The surface of ribonuclease H covered by the modelled nanobody spanned β-strands, neighbouring helices and a connecting loop, with a mixture of charged and hydrophobic side chains. Structures and outcomes alike were computed rather than measured, each effect coming from a comparison of predicted interfaces. Residues were numbered sequentially along each chain, not by an antibody scheme.

Target sequence: MRTSEEQSAADAEQESPTRSVVIYTDGACSGNPGPGGWGAVLRYGEHDKELYGGEARTTNNRMELMAAIMALEALKRPLSVRLHTDSTYVRNGITSWIHGWKRSGWRTRDRKPVKNADLWQRLDAIAARHDIEWRWVRGHNGDAGNERADALACRGRDEARAG

Starting nanobody sequence: EVQLVESGGGVVQPGGSLRLSCAASGFTIHDYTMYWYRQAAGIERELIASIFRWTSTGYADSVKGRFTISRDNSENTMYLQMNSLRAEDTGLYYCVKQSRSILGDVIRVSGPHWGQGTLVTVSS

Backbone model:
Amino acid sequence: MRTSEEQSAADAEQESPTRSVVIYTDGACSGNPGPGGWGAVLRYGEHDKELYGGEARTTNNRMELMAAIMALEALKRPLSVRLHTDSTYVRNGITSWIHGWKRSGWRTRDRKPVKNADLWQRLDAIAARHDIEWRWVRGHNGDAGNERADALACRGRDEARAG
Amino acid sequence: EVQLVESGGGVVQPGGSLRLSCAASGFTIHDYTMYWYRQAAGIERELIASIFRWTSTGYADSVKGRFTISRDNSENTMYLQMNSLRAEDTGLYYCVKQSRSILGDVIRVSGPHWGQGTLVTVSS
Repeated sequence: MRTSEEQSAADAEQESPTRSVVIYTDGACSGNPGPGGWGAVLRYGEHDKELYGGEARTTNNRMELMAAIMALEALKRPLSVRLHTDSTYVRNGITSWIHGWKRSGWRTRDRKPVKNADLWQRLDAIAARHDIEWRWVRGHNGDAGNERADALACRGRDEARAG
Repeated sequence: EVQLVESGGGVVQPGGSLRLSCAASGFTIHDYTMYWYRQAAGIERELIASIFRWTSTGYADSVKGRFTISRDNSENTMYLQMNSLRAEDTGLYYCVKQSRSILGDVIRVSGPHWGQGTLVTVSS
């Protein structure tokens, strides 16, 4: 039987060349439009980074997009990413709408601009630089990362309302 | 104070070239993702080029192979080299600073900063 030090060394996981950054994102907004905020938690190994921001006049969908954009743009190099969001708007855009939008020059069927095209274009650009696994979660599922991202989004909204 | 000043726009014939500059002050340009957007009359702004902190770049399909984004960290300036210009490249070109990078454990981020724009006209 191996000693516990040998067994710990033998059990040490080999470093994966694609070690993932785990990201949790959330947006919050009071009104449409109104004060809003976004929050993100980034985990890589034992390190956490937290980001948040806000805008005095915005929408929840814009804040959900901002959370994802800002988290991905905060990465210092191309990485493998698991990105968690509870936004059906982000989910539908990434999984379904974006291919048609790019083909149509970012216009809808009635030839109006795609809503939030400025942010969708930013998200598309940064997402192409990482290897992203999108995780669609229900809000407030008890996961500490999801709850922390929500708290950061609410902080951003509240600061934007005050300021 | 963050400032972005675009220059280098002008009138050029189709097939010609221009180099746009974005002089940055109030921050170190290589610490941030930077963008070029353009806006033609009556059309929404279009993201055309991105340069990331790790120096990789991205381009809209409409300009890929013709435009090159770069930066000179010693001059704190971003550039857009535009070759093989076409009439549809006419528009107002903006440089944009992405919001602040991660610093420490909790980072408050303000919104993106936009320059005033420089006009590019491609006409025969």

The starting nanobody, the first working design, could not be placed reliably on the target, so its contacts were unknown. Round 1 mutated Ser99 to Met and Arg100 to Trp in its third binding loop, CDR3. Per the model, the pair probably lowered affinity. Trading a hydroxyl and a positive charge for hydrophobic bulk left the placement uncertain, and neither mutation could be blamed alone.

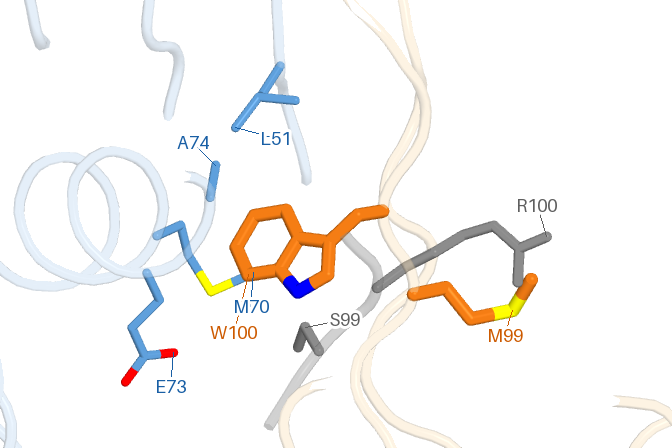
Binder Ser99 to Met and Arg100 to Trp, with old side chains in gray, new ones in orange, and target Leu51, Met70, Glu73 and Ala74 in blue. Dashes in these pictures mark polar contacts in a single prediction; the discussion ignores those that don't recur across predictions.

Round 2 changed Tyr35 to Arg in CDR1, replacing an aromatic ring with a flexible, positive side chain. Binding was predicted to be impaired. No dependable contacts emerged to explain why, and the tyrosine stayed.

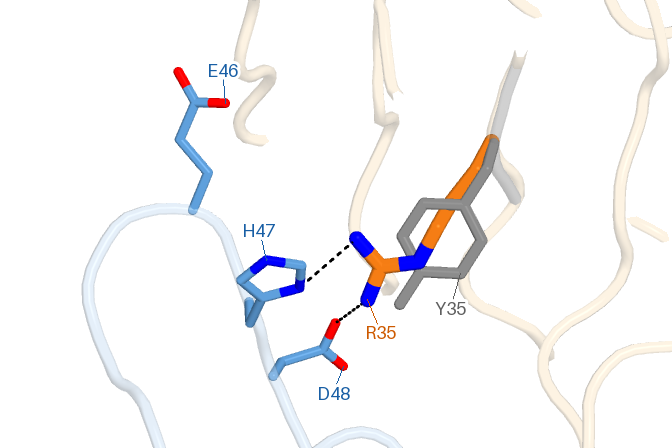
Tyr35 to Arg with target Glu46, His47 and Asp48, the old binder overlaid on the new pose.

Round 3 mutated Gly58 to Ala in CDR2. With this mutation, the modelled complex seemed more loosely bound. Alanine allows less backbone freedom than glycine, but the structure was too uncertain to show whether that mattered.

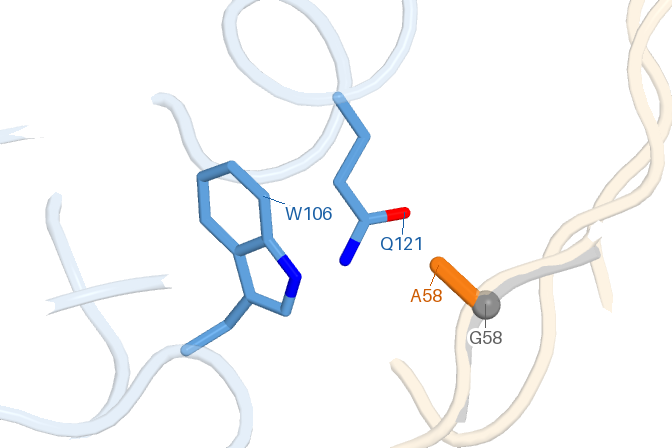
Gly58 to Ala with target Trp106 and Gln121, the old binder overlaid on the new pose.

Round 4 changed Gln98 to Arg, adding length and positive charge at the base of CDR3. Predicted binding was weakened relative to the working design, and the binding mode remained unresolved.

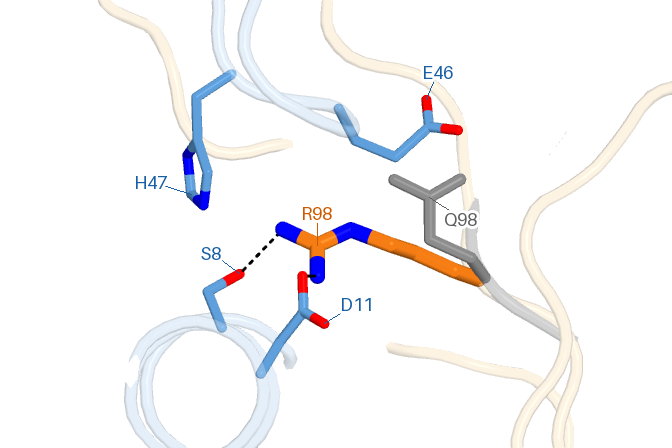
Gln98 to Arg with target Ser8, Asp11, Glu46 and His47, the old binder overlaid on the new pose.

Round 5 combined Thr57 to Ile in CDR2 with Ile107 to Ser in CDR3. Following these mutations, the complex showed poorer computed binding. One loop had gained a hydrophobic side chain and the other had lost one, but their effects could not be separated.

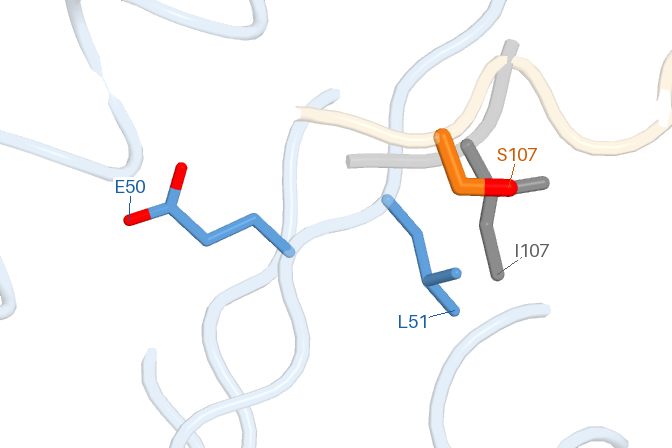
Ile107 to Ser with target Glu50 and Leu51.

Round 6 mutated Ile102 to Asp, putting a short acid at a hydrophobic CDR3 position. The model indicated that this probably reduced affinity, without yielding a structure trustworthy enough to supply a reason.

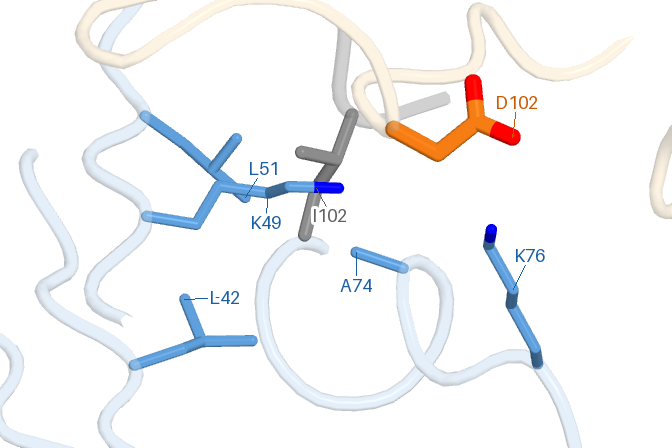
Ile102 to Asp with target Leu42, Lys49, Leu51, Ala74 and Lys76.

Round 7 paired Ile102 to Gln with Gly104 to Leu, both in CDR3. Binding under this pair was expected to suffer, and the contacts again stayed undefined. Position 102 may have disfavored polar side chains, although the lost glycine could equally have accounted for this result.

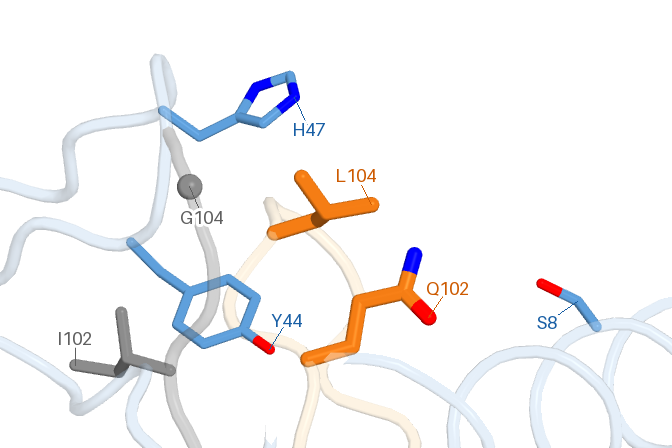
Ile102 to Gln and Gly104 to Leu with target Ser8, Tyr44 and His47, the old binder overlaid on the new pose.

Round 8 changed Arg108 to Met, removing a CDR3 charge while retaining a long side chain. The predicted complex seemed less tightly bound, with no settled orientation. The starting sequence therefore remained the working design.

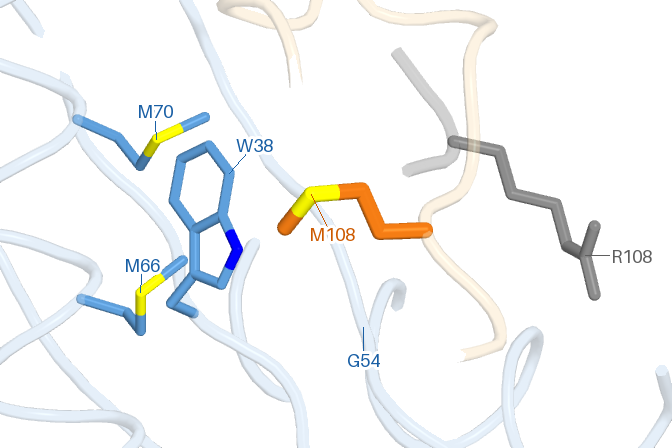
Arg108 to Met with target Trp38, Gly54, Met66 and Met70, the old binder overlaid on the new pose.

Round 9 mutated Arg53 to Glu, reversing the charge of a CDR2 residue whose partners were unknown. Predicted binding improved relative to the working design, and the mutation was carried forward. The nanobody now took a defined position, with its Glu53 lying against target Lys76 and forming a salt bridge to it. The reversal plausibly turned repulsion from that lysine into attraction.

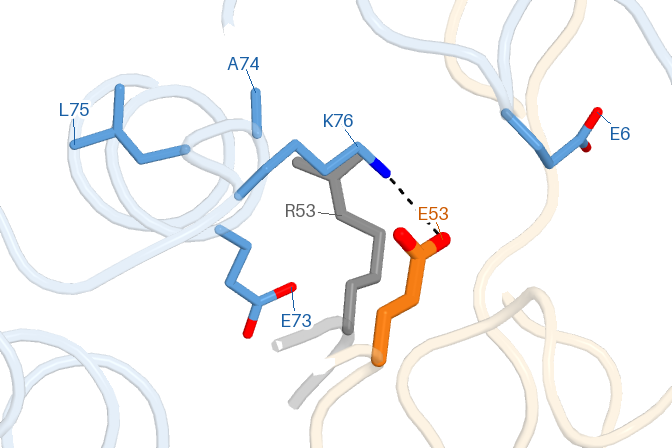
Arg53 to Glu with target Glu73, Ala74, Leu75 and Lys76.

Round 10 combined Gly58 to Ala in CDR2 with Val109 to Tyr in CDR3. The glycine had only grazed target Arg129, while the valine had rested on target Trp38 and Met70 and shared a backbone hydrogen bond with target Tyr52. Following these mutations, the complex showed greatly improved predicted binding, and both were kept.

Binder Tyr109 retained the valine's contacts and also reached target Leu51, suggesting that the ring covered this hydrophobic patch more fully. Binder Ala58 met target Ala125. Elsewhere, binder Phe52 shifted from target Arg129 to Glu73, binder Leu47 and Trp54 left target Gln121 and Arg77 respectively, and binder Asp61 approached the like-charged target Asp124. Alanine alone had been unfavorable in round 3, but in a different background, so neither mutation could take sole credit.

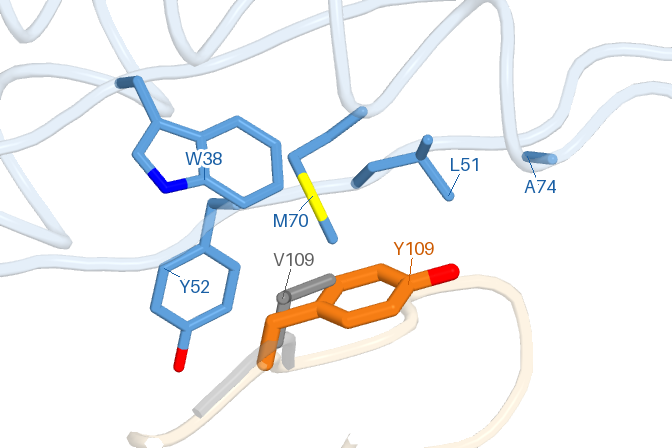
Val109 to Tyr with target Trp38, Leu51, Tyr52, Met70 and Ala74.

Round 11 changed Thr33 to Val in CDR1, where the threonine had made no consistent target contact. Per the model, this probably boosted affinity, and valine joined the working design. It packed against target Glu73, while binder Phe52 returned from there to target Arg129 and binder Trp54 gained target Arg77 and Pro78. Binder Asp61 also drew away from target Asp124. Replacing a hydroxyl with a methyl may have let CDR1 and CDR2 seat more snugly.

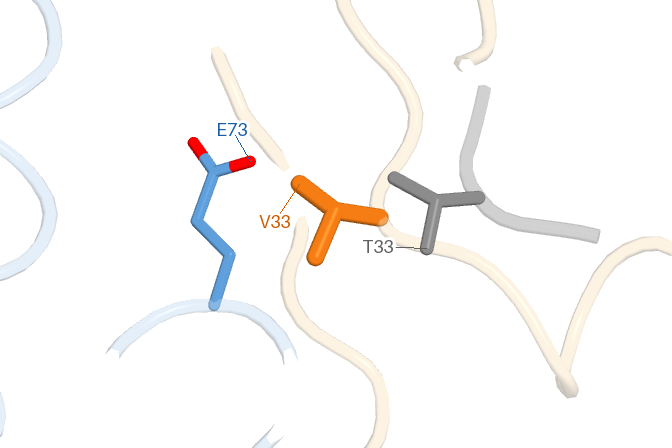
Thr33 to Val with target Glu73.

Round 12 mutated Gln98 to Leu in CDR3, where the glutamine had leaned on target Met70. Binding was predicted to be severely impaired, and the mutation was dropped. Leucine still touched that methionine, although binder Trp54 lost target Arg129. These contacts did not explain so large a penalty. Together with round 4, the result suggested a preference for a neutral, polar side chain.

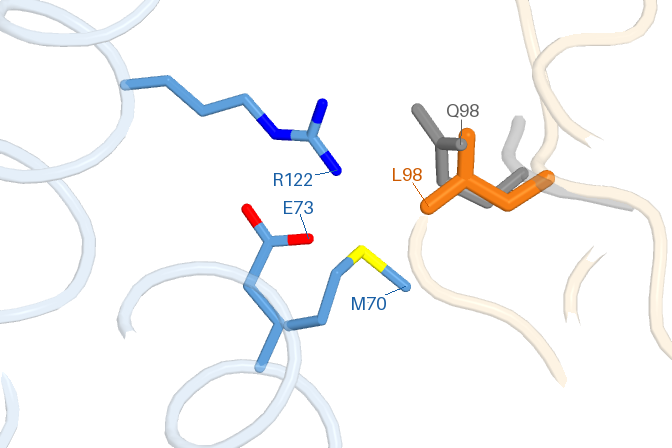
Gln98 to Leu with target Met70, Glu73 and Arg122.

Round 13 changed Phe52 to Thr and Trp54 to Asp in CDR2. The phenylalanine had contacted target Ile126 and Arg129, and the tryptophan had stretched across target Lys76, Arg77, Pro78, Arg129 and His130. With both mutations, the modelled complex seemed more loosely bound, and neither was retained.

Binder Thr52 merely brushed target Glu73, Leu75 and Lys76, binder Asp54 held only target Lys76, and binder Val33 left target Glu73. New contacts, including a salt bridge from binder Asp61 to target Lys102, apparently did not make up for the lost aromatic surface.

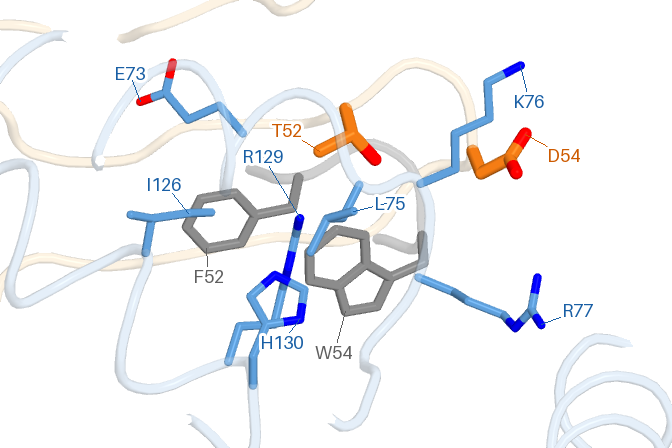
Phe52 to Thr and Trp54 to Asp with target Glu73, Lys76, Arg77, Ile126, Arg129 and His130.

Round 14 mutated Val106 to Phe in CDR3, where the valine had sat against target Glu50 and Tyr52. Computed binding was weaker than that of the working design, which kept its valine. The phenylalanine still touched target Glu50 but exchanged target Tyr52 for Arg155. A compact, β-branched residue probably fitted better beside this target strand.

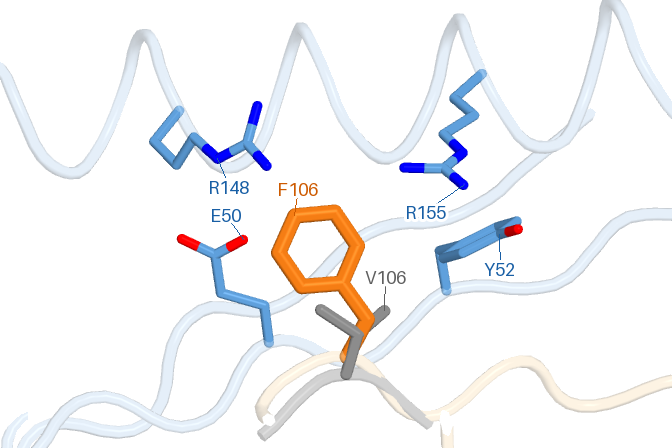
Val106 to Phe with target Glu50, Tyr52, Arg148 and Arg155.

Round 15 changed Asp105 to Ser at a CDR3 position whose backbone had hydrogen-bonded to that of target Glu50. Following the mutation, the complex showed impaired binding in the model, so aspartate stayed. The backbone bond survived and binder Gln98 gained a hydrogen bond to target Glu73, but binder Trp54 lost target Arg129 and His130. The cost may thus have arisen indirectly, in CDR2.

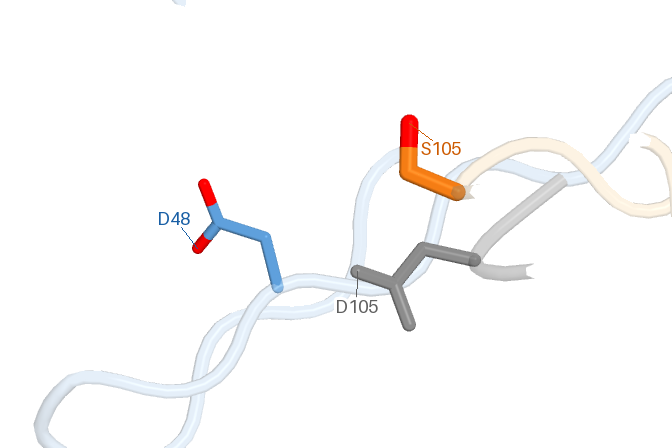
Asp105 to Ser with target Asp48.

Round 16 combined Trp54 to Tyr in CDR2 with Pro112 to Leu in CDR3. The tryptophan had bridged the target's Lys76–Pro78 stretch and its Arg129 and His130, whereas the proline had no lasting target contact. According to the model, the pair probably lowered affinity sharply, and it was discarded.

Binder Tyr54 reached only target Lys76, and binder Leu112 found no regular partner. The salt bridge from binder Glu53 disappeared, and target Glu73 engaged binder Phe52 and Gln98 instead of Val33. The smaller ring probably could not span the same surface, though removing the proline may also have altered CDR3.

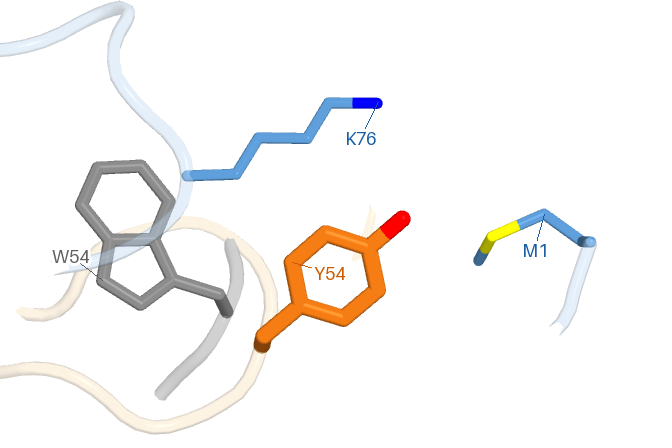
Trp54 to Tyr with target Met1 and Lys76, the old binder overlaid on the new pose.

The best design overall was that of round 11, carrying Thr33 to Val, Arg53 to Glu, Gly58 to Ala and Val109 to Tyr. It was predicted to bind far better than the start, with a confidently modelled interface.

Final nanobody sequence: EVQLVESGGGVVQPGGSLRLSCAASGFTIHDYVMYWYRQAAGIERELIASIFEWTSTAYADSVKGRFTISRDNSENTMYLQMNSLRAEDTGLYYCVKQSRSILGDVIRYSGPHWGQGTLVTVSS

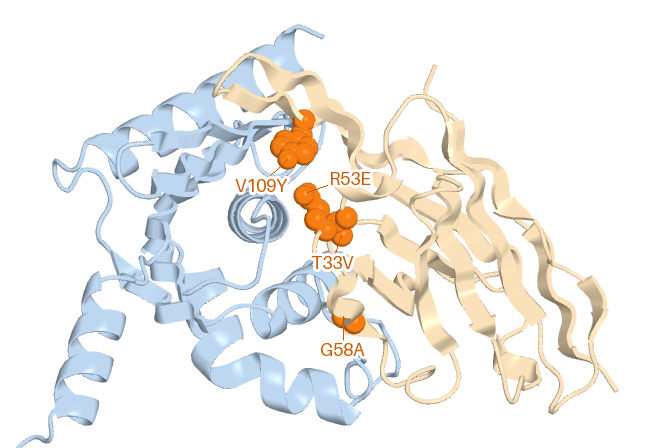
The whole final complex, with the target in pale blue, the binder in pale orange and side chains differing from the start as orange spheres.

The predictions favored a binder that engaged both the target's strand and its adjoining helices and loop. In CDR3, residues 105, 107 and 109 formed backbone hydrogen bonds along target Glu50 and Tyr52. This segment fared best with aspartate at 105, β-branched hydrophobic residues at 106 and 107, arginine at 108 opposite target Glu159, and tyrosine at 109 over target Trp38, Leu51 and Met70. In CDR2, the favored arrangement had an acid at 53 facing target Lys76, flanked by phenylalanine at 52 and tryptophan at 54, while binder Ser56 and Thr57 hydrogen-bonded to target Arg129 and binder Ala58 met target Ala125. The preferences at binder positions 52, 54, 58, 107 and 109 were less certain, because their support came from paired mutations.

Between these regions, the predictions favored a small hydrophobic residue at binder position 33, a tyrosine at 35 hydrogen-bonded to target Glu73 and Arg122, and glutamine at 98 beside target Met70. In the binder, they disfavored arginine at 35, 53 or 98, leucine at 98, aspartate at 102, serine at 105, a bulky ring at 106, and combinations that shrank the CDR2 aromatics.